A surface of exposed loops and mixed charges is hard to bind, because every polar group that gives up water needs a new partner. The site considered here, on an antibiotic biosynthesis monooxygenase from Alphaproteobacteria, poses this problem to an antibody Fv.

Target: MLIIAGHFKVPPTRRQAFVDAHADLVERARAYPGCLDLSISEDPFDQSRVNMVELWESEAVLNAWRKISNPPKTGIELQDEHVQKHLISHSGPPF

Starting antibody: VH: QVQLQESGPGLVKPSQTLSLTCTVSGGSITDSSYAWSWIRQPPGKGLEWIGVIDYRGRTFYSPSLKSRVSISWDTSKNQFSLKLSSVTPADTAVYYCARDDISSPGLRLDYWGQGTMVTVSS VL: QSALTQPPSVSGTPGQSVTISCAGANNNSGFFNYVSWYQQLPGTAPKLMIYKTNERPSGIPDRFSGSKSGNTASLTISGLQAEDEADYYCASENVDLAAVFGTGTKLTVL

Modelled complex:
């Protein structure tokens, strides 16, 4: 199990168009077997910031998804990318 | 055909609030393709961006003016407005409203008002 | 507050080509992938001449062209005419400013 999480910056007036352009990708990813969660969202406090999280059952599932994901070609430049992959040793109920 | 027109007082006293309105015709300020900016130009100087309001009513301001600036809209009148508080003679400028086509990936200020001169003087 | 660097003035004679440069500052917060250019005739509002670095709006003569190489964008005016005498501004965006204007260039037609 792995998580891909972090944030990046886009121009503040282009942010909504960037997030909206990913709606189809998010819907298809959430329906893909072995995608446990995926979100791409506007940060409510920093108007240039986009937050993302992806949770996958395995790296093999993620690699298979990436071959067919067909991400949108927005043309919108990204800055200050702080996105990392983390391997999860354990997961369970938060309480 | 979209047109923008600035209106407001041409003379404002120091410490008062500068208040301008941009009237948009030939298109809607709630159209999701556009955002609406205020830009100023001091006499003989360059262009300075002040702030923007988008089609959802969210605002974003220049850091240098953020403490003094407010942008709002009246969607029933198809208008958006600038308020700049605590003005000084340094705020003397031509003030423009402009449309940004945000369906484009880059900055595209495609329609501008004619500008209105605001003088800050005693 | 950042600004894009432009030469203060350029000049040319009718029929020549002139190029106006627009350098991004050495900052990592700028979005220099796309640049737009604005012409400001004396006493008038700015007019969009180029967007997306090299695209012309409808009605702009093809003698106006834009390009970019590295951190420098350029506006080229070929077949220079007297009516091209104006101030020219480049513009882009950054994380703090929805519009970042260049310092402006006065074009004189001799």
């Amino acid at each position: 199990m792995l998580i891909i999480a972090g944030h990046f910056k886009v121009p503040p007036t282009r942010r909504q168009a960037f997030v909206d352009a990913h709606a189809d990708l998010v819907e298809r990813a959430r329906a893909y077997p072995g995608c446990l969660d995926l979100s791409i969202s506007e940060d409510p406090f920093d108007q240039s910031r986009v937050n993302m999280v992806e949770l996958w059952e395995s790296e093999a599932v993620l690699n298979a998804w990436r071959k067919i994901s067909n991400p949108p070609k927005t043309g919108i430049e990204l800055q200050d990318e702080h996105v990392q992959k983390h391997l999860i040793s354990h997961s369970g109920p938060p309480f | 055909q979209v047109q923008l027109q600035e209106s407001g007082p041409g003379l404002v006293k120091p410490s008062q609030t500068l208040s301008l309105t941009c009237t948009v015709s030939g298109g809607s300020i709630t159209d999701s393709s556009y955002a609406w900016s205020w830009i100023r130009q001091p006499p003989g100087k360059g262009l300075e961006w002040i702030g923007v309001i988008d089609y959802r009513g969210r605002t974003f301001y220049s850091p240098s003016l953020k403490s003094r600036v407010s942008i709002s809209w009246d969607t029933s009148k198809n208008q958006f407005s600038l308020k700049l508080s605590s003005v000084t003679p340094a705020d003397t400028a031509v003030y423009y409203c402009a449309r940004d086509d945000i369906s484009s990936p880059g900055l595209r200020l495609d329609y501008w008002g004619q500008g209105t001169m605001v003088t800050v003087s005693s | 507050q950042s600004a894009l660097t432009q030469p203060p003035s350029v000049s040319g004679t009718p029929g020549q080509s002139v190029t106006i440069s627009c350098a991004g500052a050495n900052n990592n917060s700028g979005f220099f992938n796309y640049v737009s250019w604005y012409q400001q005739l004396p006493g008038t509002a700015p007019k969009l001449m180029i967007y997306k670095t090299n695209e012309r709006p409808s009605g702009i003569p093809d003698r106006f062209s834009g390009s970019k190489s590295g951190n420098t964008a350029s506006l080229t005016i070929s077949g220079l005419q007297a009516e091209d005498e104006a101030d020219y501004y480049c513009a882009s965006e950054n994380v703090d400013l929805a519009a970042v204007f260049g310092t402006g260039t006065k074009l004189t037609v001799l």

All structures and binding changes described here are computed, not measured. Numbering is sequential along each chain. Antibody residues are marked heavy or light, and unmarked residues belong to the target.

The first step changes heavy Tyr55 to Thr, heavy Phe60 to Gly, light Phe32 to His and light Asn94 to Met. The tyrosine rests on Gln16, heavy Phe60 covers Pro12 and Gln47, the light Phe32 backbone hydrogen-bonds to Glu77, and the asparagine grazes Pro12. The variant is predicted to bind far less strongly than the start. It has no reliable placement, perhaps because aromatic packing is lost.

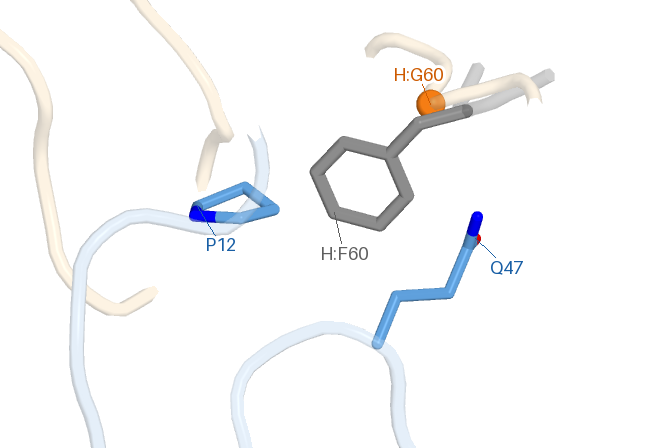
Heavy Phe60 to Gly on the earlier pose, with the old side chain gray, the new residue orange, and target Pro12 and Gln47 blue. The close-ups each come from a single predicted structure, whose polar contacts are dashed; the text counts only contacts that most of the models share.

The second step changes heavy Thr59 to Val, heavy Asp101 to Asn, heavy Ile102 to Leu and heavy Pro105 to Ser. The threonine backbone bonds to Gln47, the aspartate and isoleucine skim Arg14, and the proline lies against Gly75 and Ile76. The modelled interface becomes far weaker. Its geometry is uncertain, though serine may loosen a loop that proline stiffens.

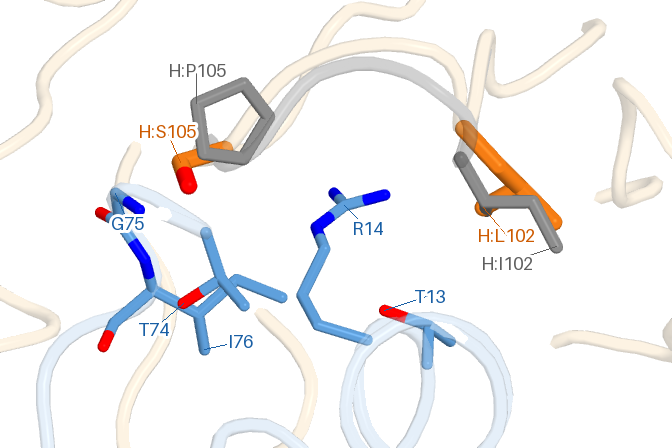
Heavy Pro105 to Ser and heavy Ile102 to Leu, overlaid near Arg14, Gly75 and Ile76.

Next come heavy Asp100 to Ser, heavy Leu107 to Arg, light Ser29 to Pro and light Phe31 to Asn. The aspartate forms a salt bridge with Arg14, which the leucine brushes. The serine grazes Gln79, and the phenylalanine covers Val10, Pro11, Glu77 and Gln79. The predicted result is a far looser binder, with no settled pose. Added positive charge beside Arg14 is one plausible cause.

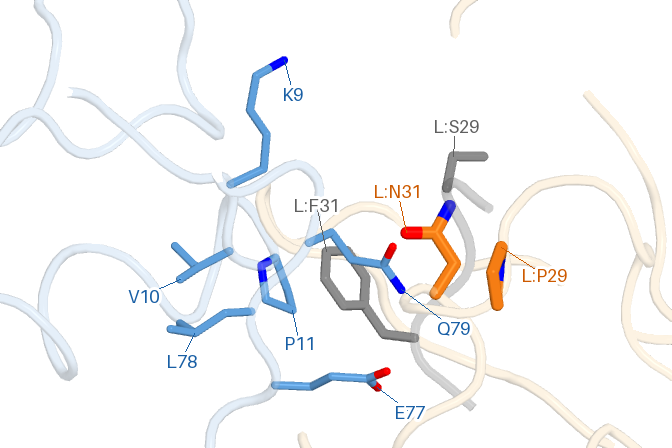
Light Phe31 to Asn and light Ser29 to Pro, overlaid near Pro11, Glu77 and Gln79.

The fourth step changes heavy Arg58 to Leu, heavy Asp100 to Gln, light Ser29 to Asp and light Tyr34 to Trp. The old residues respectively pair with Glu42, pair with Arg14, skim Gln79 and hydrogen-bond to the Gly75 backbone. This variant is expected to bind much less strongly. Its contacts are unresolved, but removing two salt bridges probably contributes.

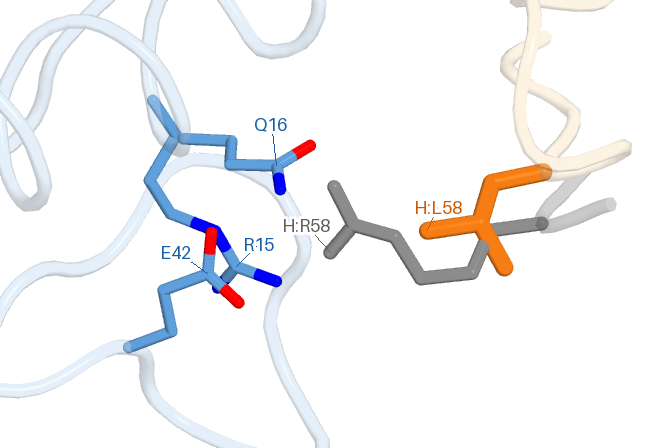
Heavy Arg58 to Leu beside Arg15, Gln16 and Glu42.

The fifth step combines heavy Tyr55 to Leu, heavy Phe60 to Asn, heavy Asp101 to Asn and light Glu93 to Gln. The two rings cover Gln16, Pro12 and Gln47. The aspartate lies near Arg14, while the glutamate pairs with it and bonds to Thr13. The computed interface becomes much weaker. No clear pose emerges, and either the lost rings or the neutralized acids could be responsible.

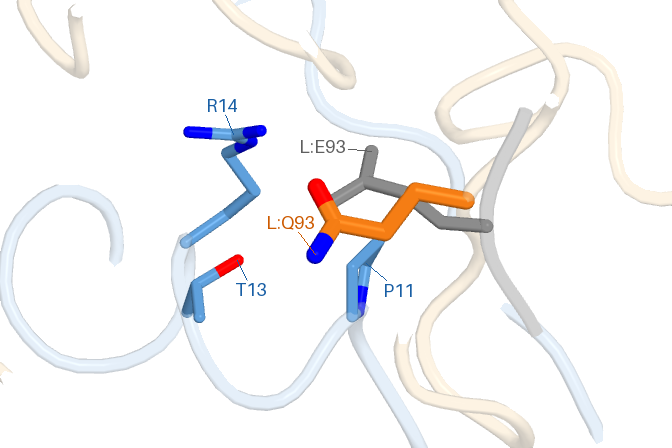
Light Glu93 to Gln, overlaid near Pro11, Thr13 and Arg14.

Heavy Arg58 to Leu returns with light Gly30 to Val, light Asn94 to Tyr and light Val95 to Pro. The arginine pairs with Glu42, the asparagine grazes Pro12, and the glycine and valine backbones bond to Gln79 and Ser48 respectively. The prediction is a looser binder than the running best, which is still the start. Placement is uncertain, but proline lacks an amide hydrogen and may disturb the Ser48 bond.

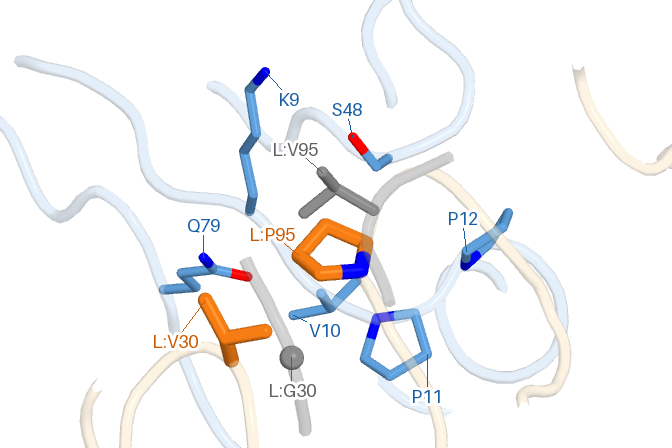
Light Val95 to Pro and light Gly30 to Val beside Lys9, Ser48 and Gln79.

The seventh step changes heavy Gly106 to Ala and light Val95 to Ser. The glycine backbone bonds to Arg14, and the valine sits against Lys9 and Ser48. The variant is predicted to bind more strongly and becomes the running best. Alanine keeps the backbone bond, while serine makes only glancing contacts. Arg14 gains a backbone bond from heavy Asp101 and packs against heavy Ile102 instead of light Glu93, suggesting a better-seated heavy CDR3 loop. Neither substitution can be credited alone.

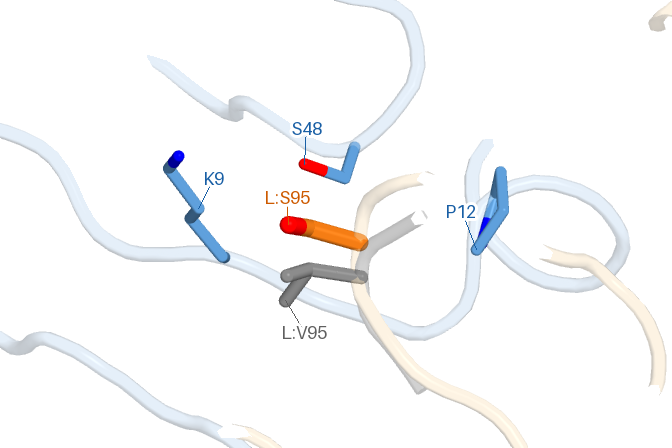
Light Val95 to Ser beside Lys9, Pro12 and Ser48.

Heavy Leu107 to Lys and light Gly30 to Arg replace residues that now just brush Arg14 and Gln79 respectively. The modelled interface becomes far weaker. There is no dependable pose, though repulsion between the lysine and Arg14 is plausible.

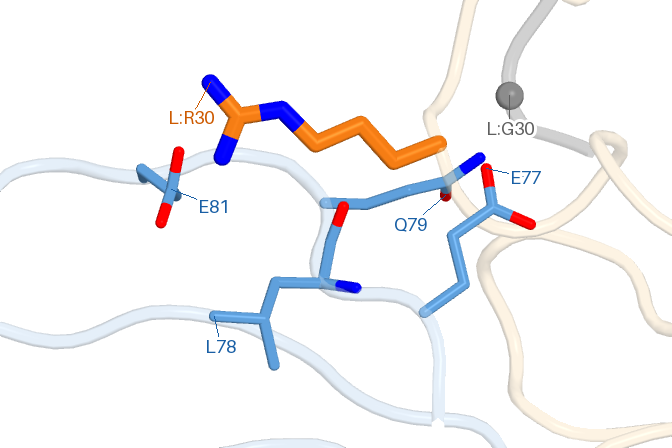
Light Gly30 to Arg, overlaid near Glu77, Gln79 and Glu81.

The ninth step changes heavy Val52 to Arg, heavy Arg58 to Lys, heavy Ile102 to Val and light Gly30 to Lys. The old valine skims Thr13, the arginine engages Gln16 and Glu42, the isoleucine rests on Thr13 and Arg14, and the glycine grazes Gln79. The predicted result is a tighter binder, and all four substitutions are carried forward. Heavy Arg52 hydrogen-bonds to Thr13, and light Lys30 forms a salt bridge with Asp80. These gains may outweigh the reduced packing of heavy Val102 and the shift of heavy Lys58 from Glu42 to Gln47.

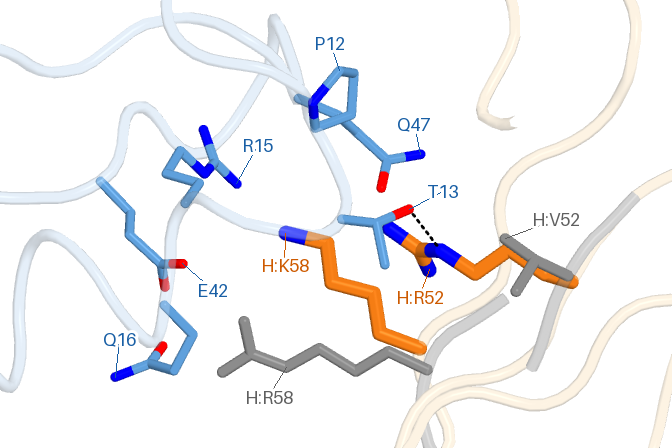
Heavy Arg58 to Lys and heavy Val52 to Arg beside Thr13, Glu42 and Gln47.

The tenth step changes heavy Pro105 to His, light Phe32 to Tyr, light Tyr34 to Val and light Ser95 to Lys. The proline and old tyrosine hold Gly75, the phenylalanine now spans Lys9 to Pro11 plus Glu77 and Gln79, and the serine skims Pro12 and Ser48. The variant is expected to bind far less strongly. It cannot be placed reliably, possibly because both partners of Gly75 are gone.

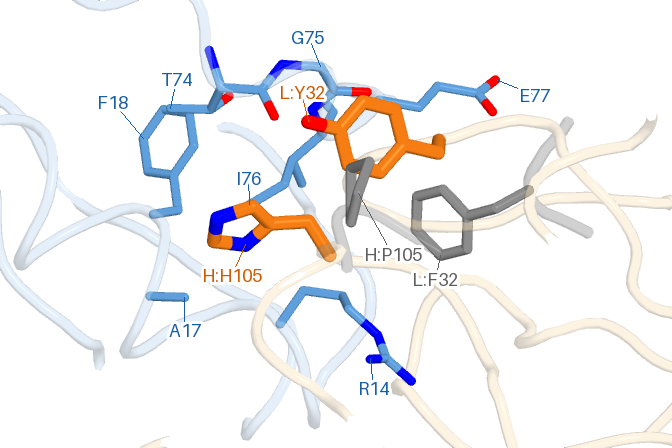
Light Phe32 to Tyr and heavy Pro105 to His, overlaid near Gly75, Ile76 and Glu77.

Next are heavy Arg56 to Glu, heavy Ser104 to Glu, heavy Leu107 to Asp and light Asn94 to Phe. The arginine engages Gln16 and Glu42, the serine backbone bonds to Arg14, and the leucine and asparagine graze Arg14 and Pro12 respectively. The computed interface becomes much weaker. Contacts are unresolved, but the charge reversal probably sets an acid against Glu42.

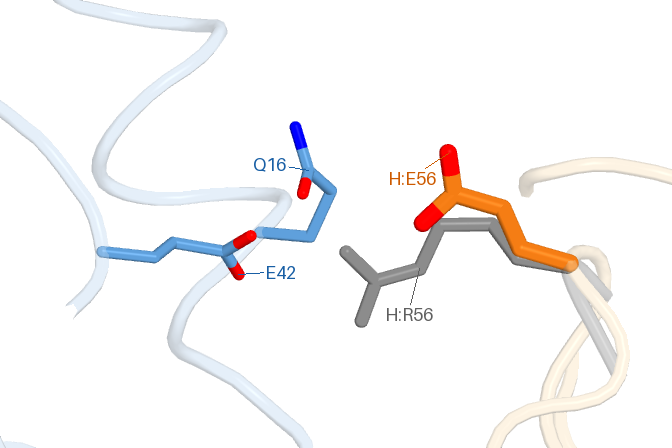
Heavy Arg56 to Glu, overlaid near Gln16 and Glu42.

The twelfth step pairs light Phe32 to Tyr with light Glu93 to Asp. The ring lies between the Pro11 and Glu77 loops, and the glutamate pairs with Arg14. The prediction is a far looser binder, without a settled pose. In this setting, an extra hydroxyl and a shorter acid may fit poorly.

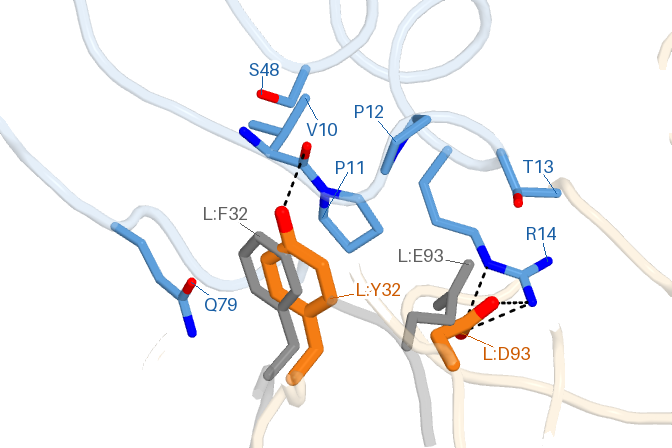
Light Phe32 to Tyr and light Glu93 to Asp beside Pro11, Arg14 and Gln79.

The same two substitutions are then joined by heavy Phe60 to Leu and light Phe31 to Lys. Heavy Phe60 covers Pro12 and Gln47, and the light Phe31 backbone bonds to Gln79. This variant is predicted to bind more strongly and becomes the running best. Heavy Leu60 keeps its predecessor's contacts and adds Thr13, light Asp93 trades the Arg14 bridge for a hydrogen bond to Thr13, and heavy Arg52 settles against that threonine too. Light Tyr32 makes no lasting contact, and light Lys31 only grazes Glu77 and Gln79. The two added substitutions evidently rescue the earlier pair, perhaps by regrouping the interface around Thr13.

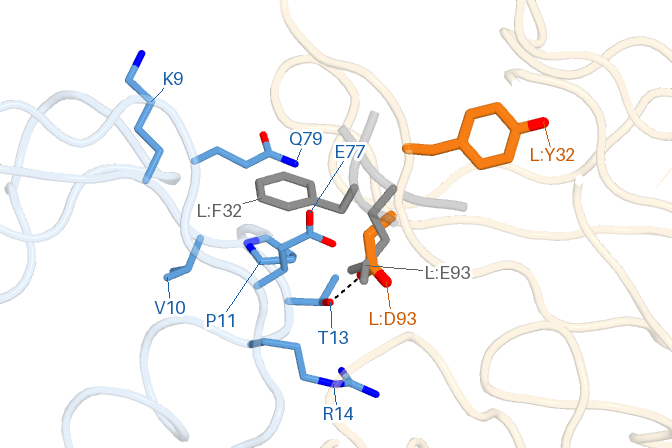
Light Phe32 to Tyr and light Glu93 to Asp beside Pro11, Thr13 and Glu77.

The fourteenth step changes light Asn33 to Ser and light Glu55 to Thr. The asparagine lies against Glu77 and hydrogen-bonds to it, while the glutamate has no persistent target partner. The modelled interface becomes weaker. Serine keeps both contacts, light Tyr34 gains a bond to Gly75, and heavy Lys58 loses one to Gln16. These changes do not clearly explain the decline.

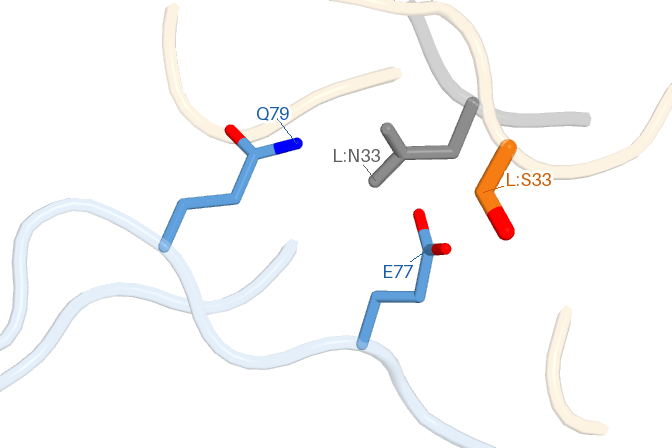
Light Asn33 to Ser beside Glu77 and Gln79.

Heavy Leu107 to Phe and light Ser95 to Phe enlarge two residues with marginal contacts, the first at Arg14 and the second at Pro12, Ser48 and Gln79. The predicted result is a far looser binder than the running best. Heavy Phe107 meets Thr13, and light Phe95 covers Lys9 to Pro11 and Gln79. However, heavy Val102 loses its packing against Arg14, heavy Lys58 loses its Gln16 bond, and heavy Arg56 switches from Asp20 to Glu42. The added bulk may displace contacts worth more than those it creates.

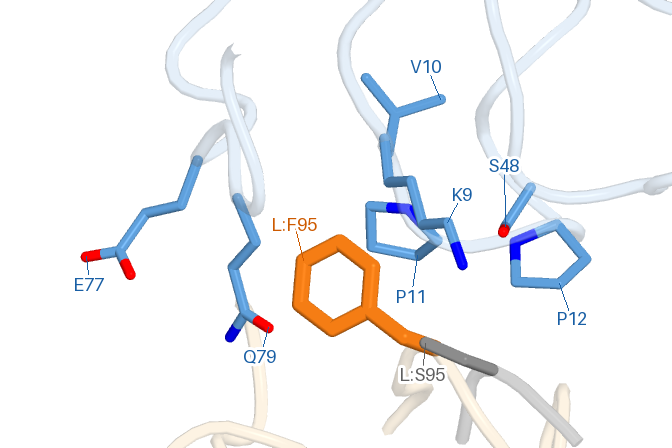
Light Ser95 to Phe beside Lys9, Val10, Pro11 and Gln79.

The overall best design carries the substitutions of the seventh, ninth and thirteenth steps: VH: QVQLQESGPGLVKPSQTLSLTCTVSGGSITDSSYAWSWIRQPPGKGLEWIGRIDYRGKTLYSPSLKSRVSISWDTSKNQFSLKLSSVTPADTAVYYCARDDVSSPALRLDYWGQGTMVTVSS VL: QSALTQPPSVSGTPGQSVTISCAGANNNSKKYNYVSWYQQLPGTAPKLMIYKTNERPSGIPDRFSGSKSGNTASLTISGLQAEDEADYYCASDNSDLAAVFGTGTKLTVL

It is predicted to bind far more strongly than the start, with moderate confidence in the modelled interface.

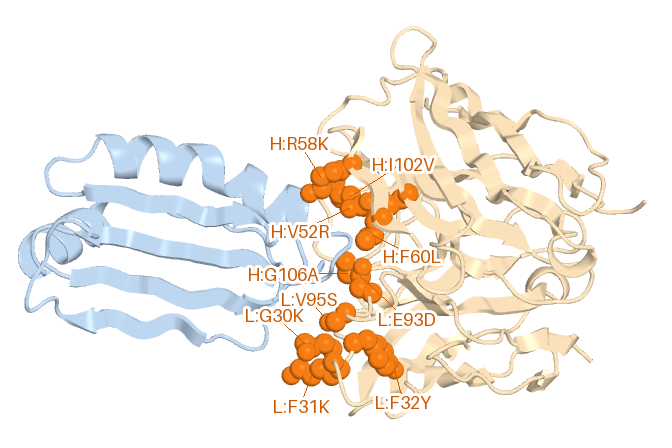
The final complex, with the target pale blue, the antibody pale orange and substituted side chains as orange spheres.

The predictions favor holding Arg14 with an acid at heavy 100 and backbone bonds from heavy 101, 104 and 106. Thr13 is best surrounded by arginine at heavy 52, a hydrophobic side chain at heavy 60 and an acid at light 93. Tyrosine at heavy 55 and basic residues at heavy 56 and 58 serve Gln16, Asp20 and Glu42. Along the other target loop, heavy Pro105 covers Gly75 and Ile76, light Asn33 bonds to Glu77, and light Lys30 pairs with Asp80. The predictions disfavor charge or an aromatic ring at heavy 107, proline or large residues at light 95, and loss of the charges at heavy 56, 58 and 100. Because every step combines substitutions, these preferences are inferences, and each may depend on the residues around it.